# Minibinder substitutions against ribosomal RNA small subunit methyltransferase A

The target is ribosomal RNA small subunit methyltransferase A from Actinomycetota.

Target sequence: MEEPSGAQLLGPVEIRALAEKLDVTPTKKLGQNFVHDPNTVRRIVTAADLTPEDHVVEVGPGLGSLTLALVEKAASVTAVEIDPRLAAELPATFAWRAPGLADKLTVVQKDALKVQQSDFTTQPTALVANLPYNVSVPVLLHMLAEFPSITKVLVMVQLEVADRLAAVPGSKIYGVPSVKASFYGEVSKAGTIGKHVFWPAPQIESGLVKIIRTHTPWPQDDATRAKVWPVIDAAFLQRRKTLRAALSGHFGSASAAEEALRAADIDPQLRGERLDVADYVRLAGVIGS

Starting binder sequence: MKNYKELDYIELMEALEEARKEGDAEKFIKVFEVILNGEYKDLFIDMVDAGEELDRYEKFKSQ

Backbone model:
Amino acid sequence: MEEPSGAQLLGPVEIRALAEKLDVTPTKKLGQNFVHDPNTVRRIVTAADLTPEDHVVEVGPGLGSLTLALVEKAASVTAVEIDPRLAAELPATFAWRAPGLADKLTVVQKDALKVQQSDFTTQPTALVANLPYNVSVPVLLHMLAEFPSITKVLVMVQLEVADRLAAVPGSKIYGVPSVKASFYGEVSKAGTIGKHVFWPAPQIESGLVKIIRTHTPWPQDDATRAKVWPVIDAAFLQRRKTLRAALSGHFGSASAAEEALRAADIDPQLRGERLDVADYVRLAGVIGS
Amino acid sequence: MKNYKELDYIELMEALEEARKEGDAEKFIKVFEVILNGEYKDLFIDMVDAGEELDRYEKFKSQ
Repeated sequence: MEEPSGAQLLGPVEIRALAEKLDVTPTKKLGQNFVHDPNTVRRIVTAADLTPEDHVVEVGPGLGSLTLALVEKAASVTAVEIDPRLAAELPATFAWRAPGLADKLTVVQKDALKVQQSDFTTQPTALVANLPYNVSVPVLLHMLAEFPSITKVLVMVQLEVADRLAAVPGSKIYGVPSVKASFYGEVSKAGTIGKHVFWPAPQIESGLVKIIRTHTPWPQDDATRAKVWPVIDAAFLQRRKTLRAALSGHFGSASAAEEALRAADIDPQLRGERLDVADYVRLAGVIGS
Repeated sequence: MKNYKELDYIELMEALEEARKEGDAEKFIKVFEVILNGEYKDLFIDMVDAGEELDRYEKFKSQ
């Protein structure tokens, strides 16, 4: 086991003491569950495959459990935190638990759904986070869209959300998050995390999701998403219907939807759950003309 | 009881979950319509199986 590079991770005693000091109770509204197990924190960081050249963004650092381990392994960590009490305390936690690494930490007090490239001095190369469970997918997708520099992602989410993000066409759980995440690259599960390592303990177990951004045959830009996302959304909003029927509103009529589907070499009788992201991208390009 | 249009995303998701658990068809219909007609539609679609929720909504409407 390597000696820590100047960081002392937070255990249950430290987590409870910090929560009491700040008069903070994790709430369902913010989707926060604080990790109080250093072994789980180390497992998450190992799964992220960080190098010393990585610039990590962490969304929802909470009391700093994961943040402390990230600064040991990365060139920098930018922590995005909406709660002003939590955001203000992180520097003090670093002065206490990682004084030699404090200059690697930057805190951005902001709603993660509104964070922009202009909030960063150095653009992030990796997203590593215990995401707020009630907005985990929207936050993940926002970060991938806003920061094309992010090439690797390791996030902890509710287990059912992890399953859905990594789902493949044809399964019952394959849905909008599955398609939209796969738009950026390879999505896989990286393990299950038991609920006992959190304070407060969540109702269900958590899963780790790894995303590796790949070079796709489509641009991963706003213009492409503006064409593709509405097709995905329409298909899954009416997932029990054929694509011809589900996409009638989007294309203007059932016959227009059928023509678009045939032009994209897609059987109009299929349901949206049978299409992969490349199929949706192809279908969206037909309507763009 | 409540003006659901004034709720934020988290409050709307909580209200929808409560309606689902309680079997409160009227509340479910009202909350679901607010979500789909409001600023949080895209967040909702990203986070949940919107097709499952739409099926539930249609069943409640047909009762």

All structures and binding changes described here are computed predictions, not laboratory measurements.

## Trial 1: E11D+I45H

In the starting design, which is the first template, binder Glu11 in helix 1 forms a salt bridge with target Lys29. Binder Ile45 in helix 3 rests against target Val176 and Asp233. Predicted binding places E11D+I45H below the template.

The variant has no reliable placement on the target, so its contacts are unknown. The shorter aspartate may struggle to reach the lysine, or the polar histidine ring may suit the valine less well than isoleucine does.

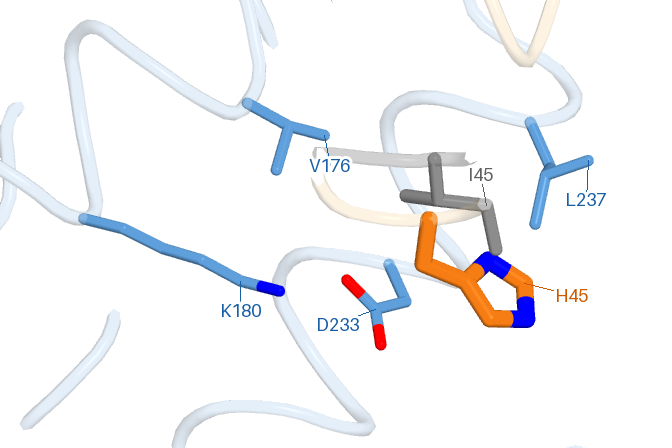
I45H beside target Val176, Lys180, Asp233 and Leu237, with the old side chain in gray, the new one in orange and target residues in blue. Each close-up shows one of several predicted models, with close polar atoms joined by dashes; some don't hold up in repeat predictions, and the text doesn't count them.

## Trial 2: I45V+A50Y

This pair trims binder Ile45, the neighbor of target Val176 and Asp233, and enlarges Ala50 in helix 4, which only grazes target Leu237. The variant's predicted affinity sinks below the template's.

How it would dock is uncertain. Valine has one carbon fewer than isoleucine and could leave a gap, while a rigid tyrosine ring could crowd the leucine.

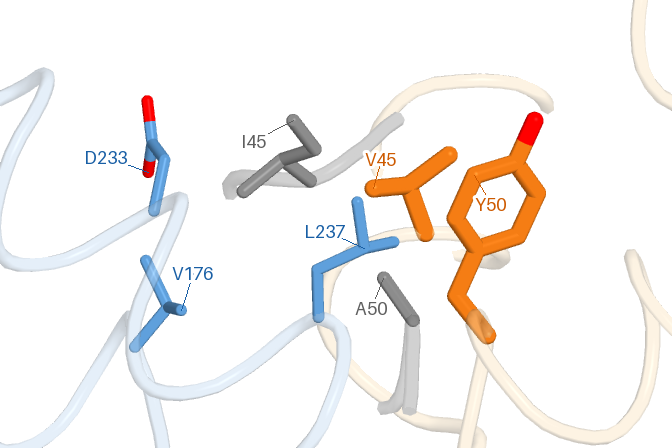
I45V and A50Y with target Val176, Asp233 and Leu237.

## Trial 3: D8Y+I45Q

Binder Asp8 lies in a loop and has no consistent contact with the target, while Ile45 still leans on target Val176 and Asp233. Introduce D8Y+I45Q and the result is a steep decline in predicted binding.

No dependable complex emerges. Glutamine puts a polar amide beside the target valine, and the three losses involving Ile45 suggest that both its shape and its nonpolar character matter. Each comes with a second substitution, however, so this remains an inference.

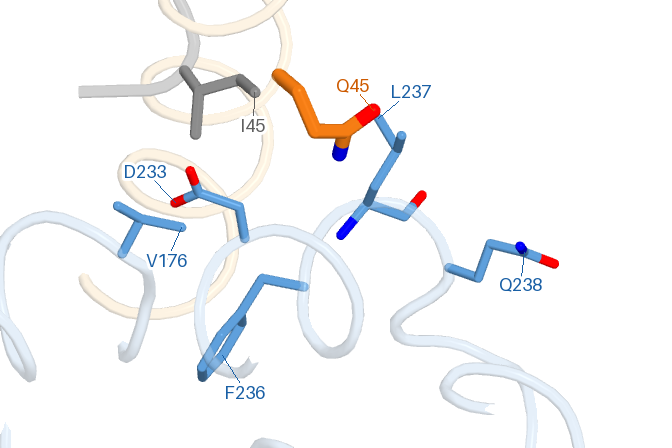
I45Q, with the variant laid onto the template's pose, near target Val176, Asp233, Phe236, Leu237 and Gln238.

## Trial 4: L43Y+L54M

Binder Leu43 in helix 3 sits against target Pro138, and Leu54 in helix 4 against target Leu237. Carrying L43Y+L54M, the binder is predicted to bind better than the template, and it becomes the new template.

Tyr43 keeps the proline contact and also reaches target Leu113. Met54 stays on Leu237, and binder Asp46 gains a contact with target Val137. Aromatic rings often pack well on proline, so broader coverage by the tyrosine is a plausible reason, although the methionine may contribute too.

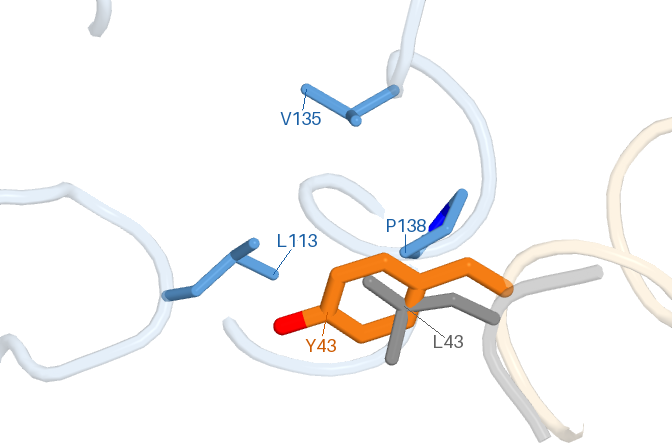
L43Y with target Leu113, Val135 and Pro138.

## Trial 5: A50E+D55S

Binder Ala50 brushes target Leu237, and Asp55, also in helix 4, lies against target Arg240 in a salt bridge. In the predictions, A50E+D55S ranks far below the template.

The variant finds no convincing position on the target. Serine cannot supply the negative charge that pairs with the arginine, and glutamate brings a charge to a nonpolar spot. Either could account for the loss.

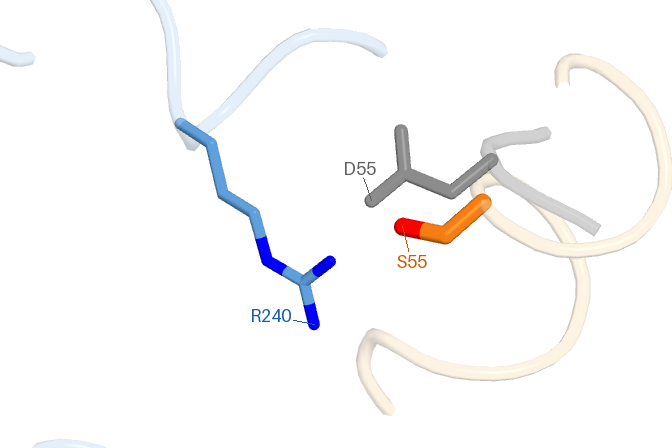
D55S, with the variant laid onto the template's pose, beside target Arg240.

## Trial 6: D8W+Y9N+E11R

In the current template, binder Asp8 and Glu11 both form salt bridges with target Lys29, and Tyr9 covers target Val135. The triple variant's expected affinity falls well short of the template's.

Its docking is unresolved, but the chemistry offers likely reasons. The lysine loses both acidic partners, one of them replaced by a positive charge, and the small, polar asparagine is a poor substitute for a ring lying on valine.

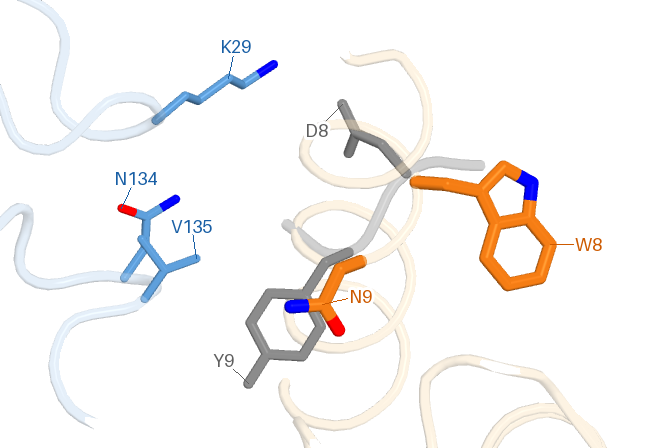
Y9N and D8W with target Lys29, Asn134 and Val135.

## Trial 7: D8L+D49F

Both original residues are loop aspartates in salt bridges, binder Asp8 with target Lys29 and binder Asp49 with target Arg239. Making these two substitutions brings a large drop in modelled binding.

The prediction settles on no clear arrangement. Neither leucine nor phenylalanine can pair with a charge, and the added nonpolar bulk apparently offers nothing to compensate at these sites.

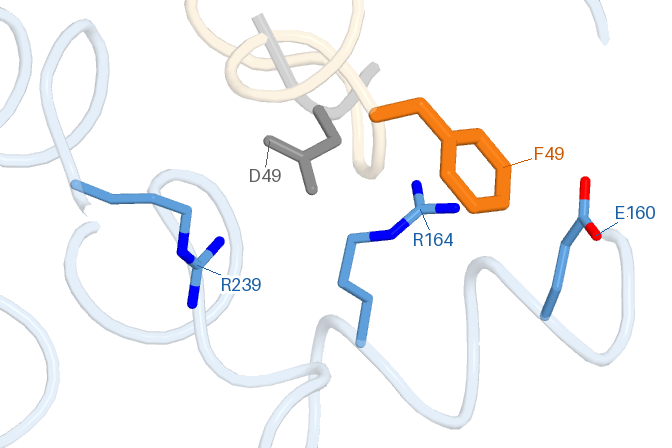
D49F, with the variant laid onto the template's pose, near target Glu160, Arg164 and Arg239.

## Trial 8: I45Y+D49W

Large aromatics replace binder Ile45, which contacts target Val176 and Asp233, and Asp49, the partner of target Arg239. With I45Y+D49W, the binder is expected to bind much worse than the template.

There is no trustworthy pose to inspect. Two bulky rings only four residues apart may keep helix 3 and the following loop from seating against the target.

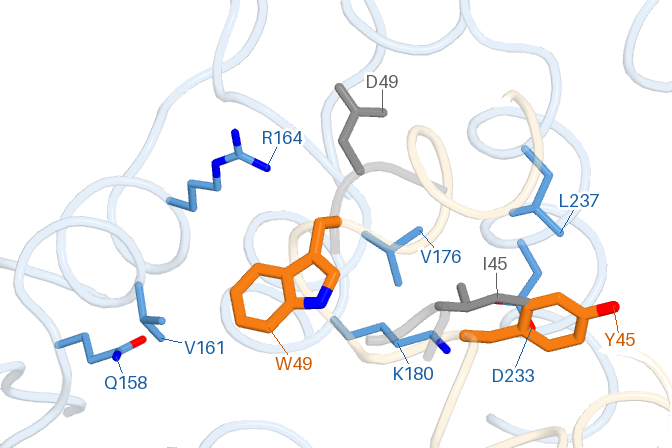
I45Y and D49W among target Gln158, Val161, Arg164, Val176, Lys180, Asp233 and Leu237.

## Trial 9: Y43L+D46T+M47E

All three positions lie in binder helix 3. Tyr43 touches target Leu113 and Pro138. Asp46 lies against target Val137, Pro138 and Leu141 and forms a salt bridge with Lys180. Met47 covers target Val135, Val137 and Pro138, and its backbone hydrogen-bonds to Arg164. The computed ranking puts Y43L+D46T+M47E far beneath the template.

The binder no longer docks with any certainty. The starting design docks with Leu43, so suspicion falls mainly on the other two substitutions. Glutamate would put a charge on a hydrophobic patch, and threonine gives up the salt bridge while adding little nonpolar surface.

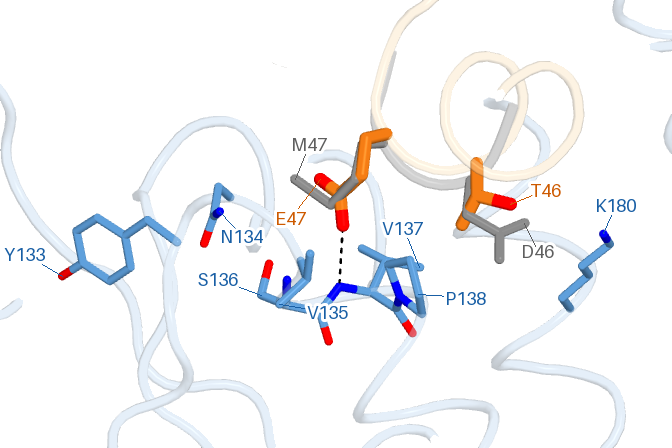
M47E and D46T with target residues Tyr133 through Pro138, and Lys180.

## Trial 10: E14R+D42S

Binder Glu14 in helix 1 makes no lasting contact with the target, and Asp42 in helix 3 sits near the like charge of target Asp233. The variant's predicted affinity rises above the template's, and both substitutions are carried forward.

Arg14 just reaches target Leu30, Ser42 has no regular target contact, and binder Ile10 loses its packing on target Lys29. New contacts therefore explain little. Relief of repulsion near Asp233 is a reasonable guess, though the two substitutions are not tested separately.

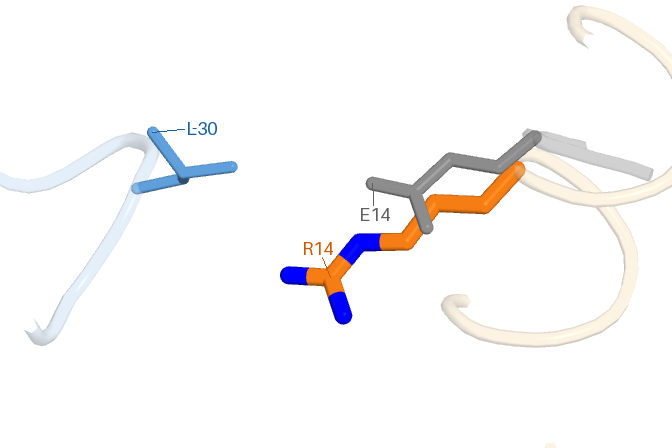
E14R beside target Leu30.

## Trial 11: L36M+D46L+A50L

Binder Leu36 in helix 2 has no stable target contact, and Ala50 only skims target Leu237. Asp46 contacts target Val137 and Pro138 and pairs with Lys180, but it also lies close to the negative Asp233. Introduce L36M+D46L+A50L and predicted binding improves, making this variant the template.

Leu46 nestles among target Val137, Pro138, Leu141 and Pro177. Leu50 meets target Phe236 and Leu237, which Met36 also touches lightly. The gain comes despite losing the Lys180 salt bridge, the one between binder Asp49 and target Arg239, and the packing of binder Met54 on Leu237 and Asp55 on Arg240.

Burying nonpolar surface and removing another acid near Asp233 probably outweigh these losses. Leucine at position 50 may suit the site by being uncharged, unlike glutamate, and less bulky than tyrosine.

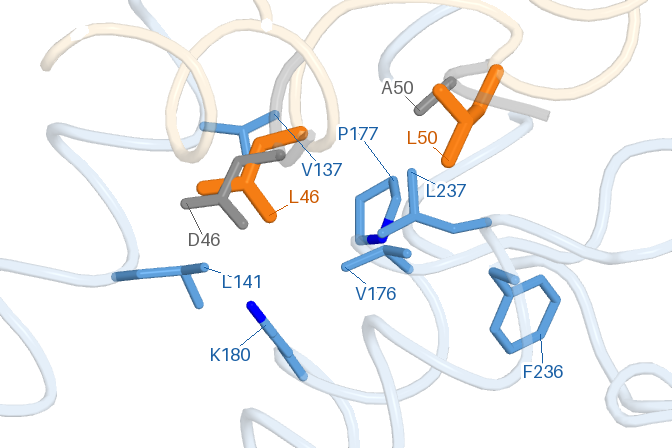
D46L and A50L with target Val137, Leu141, Val176, Pro177, Lys180, Phe236 and Leu237.

## Trial 12: L46N+D49Y+D55H

Binder Leu46 fills the space among target Val137, Pro138, Leu141 and Pro177. Asp49 now has only a glancing contact with target Arg164, and Asp55 retains its salt bridge with target Arg240. With all three replaced, the binder is predicted to bind far more weakly than the template.

Asn46 hydrogen-bonds to target Lys180 but keeps only Leu141 of the four nonpolar contacts. His55 rests on Arg240 without a salt bridge. Tyr49 gains packing on target Arg164 and Ile173, and binder Met54 returns to target Leu237. These additions seem too little to repay the lost hydrophobic fit and charge pair.

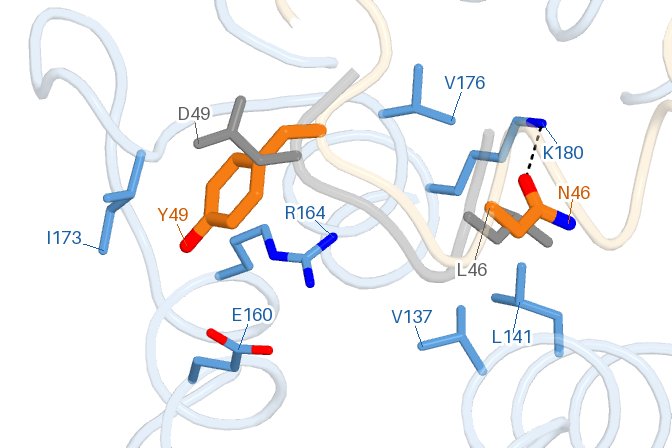
L46N and D49Y with target Val137, Leu141, Glu160, Arg164, Ile173, Val176 and Lys180.

## Trial 13: R14Y+L46V

In this template, binder Arg14 lies against target Lys29 despite their shared charge, and Leu46 contacts target Val137, Pro138, Leu141 and Pro177. Modelled binding for R14Y+L46V comes out far below the template's.

The variant's position on the target is undetermined. Valine is shorter than leucine and less favorable in a helix, so it may fail to fill the pocket despite being hydrophobic. An effect of Tyr14 cannot be excluded.

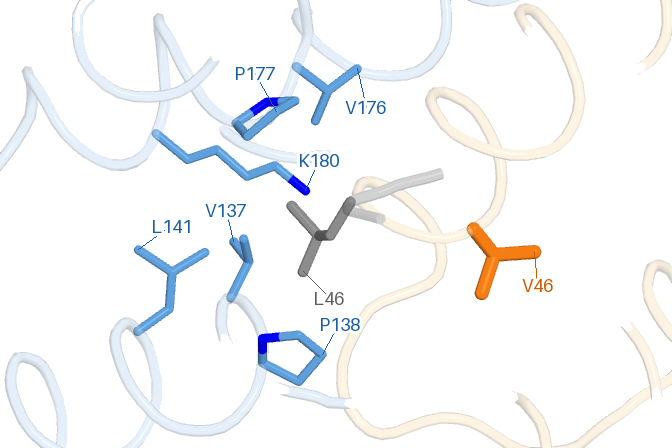
L46V, with the variant laid onto the template's pose, among target Val137, Pro138, Leu141, Val176, Pro177 and Lys180.

## Trial 14: R14D+M47V

Binder Arg14 adjoins the like-charged target Lys29. Met47 spreads across target Asn134, Val135, Val137 and Pro138, with a backbone hydrogen bond to Arg164. The R14D+M47V variant's computed affinity drops far below the template's.

Asp14 makes only a faint contact with target Lys28 and forms no salt bridge. Val47 keeps the backbone hydrogen bond but loses all of the methionine's packing. Earlier templates tolerate an acid at position 14, so the shortened side chain at 47 is the likelier cause.

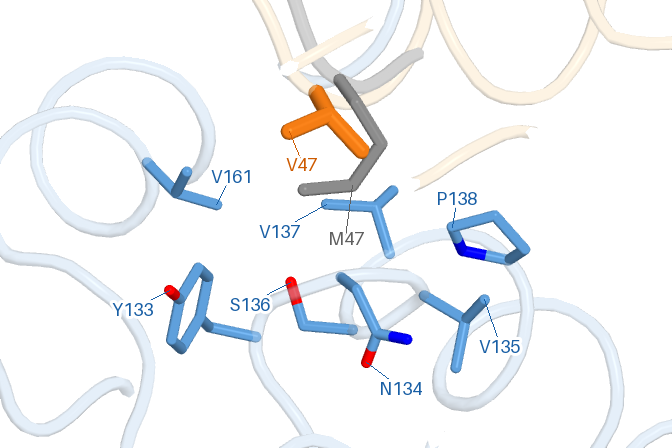
M47V with target residues Tyr133 through Pro138, and Val161.

## Trial 15: Y9A+I10H+L46F

In binder helix 1, Tyr9 lies on target Val135 and Ile10 on target Lys29. Leu46 occupies the pocket of target Val137, Pro138, Leu141 and Pro177. Introducing Y9A+I10H+L46F gives a sharp fall in predicted binding.

No credible docked structure results. Alanine removes the ring that covers the valine, histidine may fit poorly along the lysine, and phenylalanine may be too large for the pocket. Their individual effects cannot be separated.

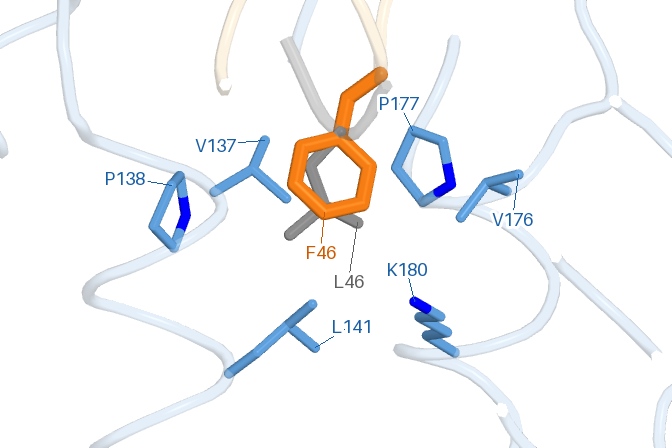
L46F among target Val137, Pro138, Leu141, Val176, Pro177 and Lys180.

## The best design

The best design is the template from trial 11, which carries E14R+L36M+D42S+L43Y+D46L+A50L+L54M. It is predicted to bind far better than the starting design, and its interface is modelled with confidence.

Final binder sequence: MKNYKELDYIELMRALEEARKEGDAEKFIKVFEVIMNGEYKSYFILMVDLGEEMDRYEKFKSQ

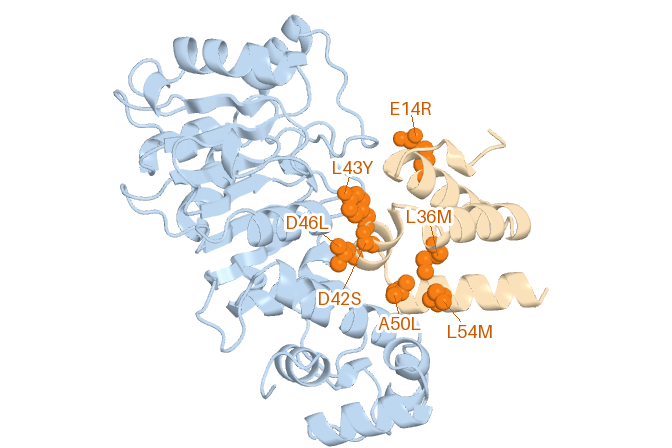
The whole final complex, with the target in pale blue, the binder in pale orange and side chains that differ from the start as orange spheres.

## What this target wants from a binder

The predictions favor a hydrophobic face on binder helix 3, centered on target Val137 and Pro138. That means leucine at position 46 to reach target Leu141 and Pro177, a long nonpolar methionine at 47 to extend to Asn134 and Val135, and tyrosine at 43 to span Leu113 and Pro138. They also favor keeping Ile45, which rests on target Asp233.

Around this core, the preferred design has binder Leu50 on target Phe236 and Leu237, with binder Lys41 also against Leu237. Binder Asp55 pairs with target Arg240, and binder Tyr9 and Ile10 lie on target Val135 and Lys29 respectively.

The predictions disfavor acids close to target Asp233, charged or shortened side chains at binder position 47, and aromatics at 49. At 46, polar, smaller and larger side chains all appear in variants predicted to be weaker, as does every replacement tried for Asp8, Tyr9, Glu11, Ile45 and Asp55. Because every trial combines substitutions, these preferences are inferred from the overall pattern.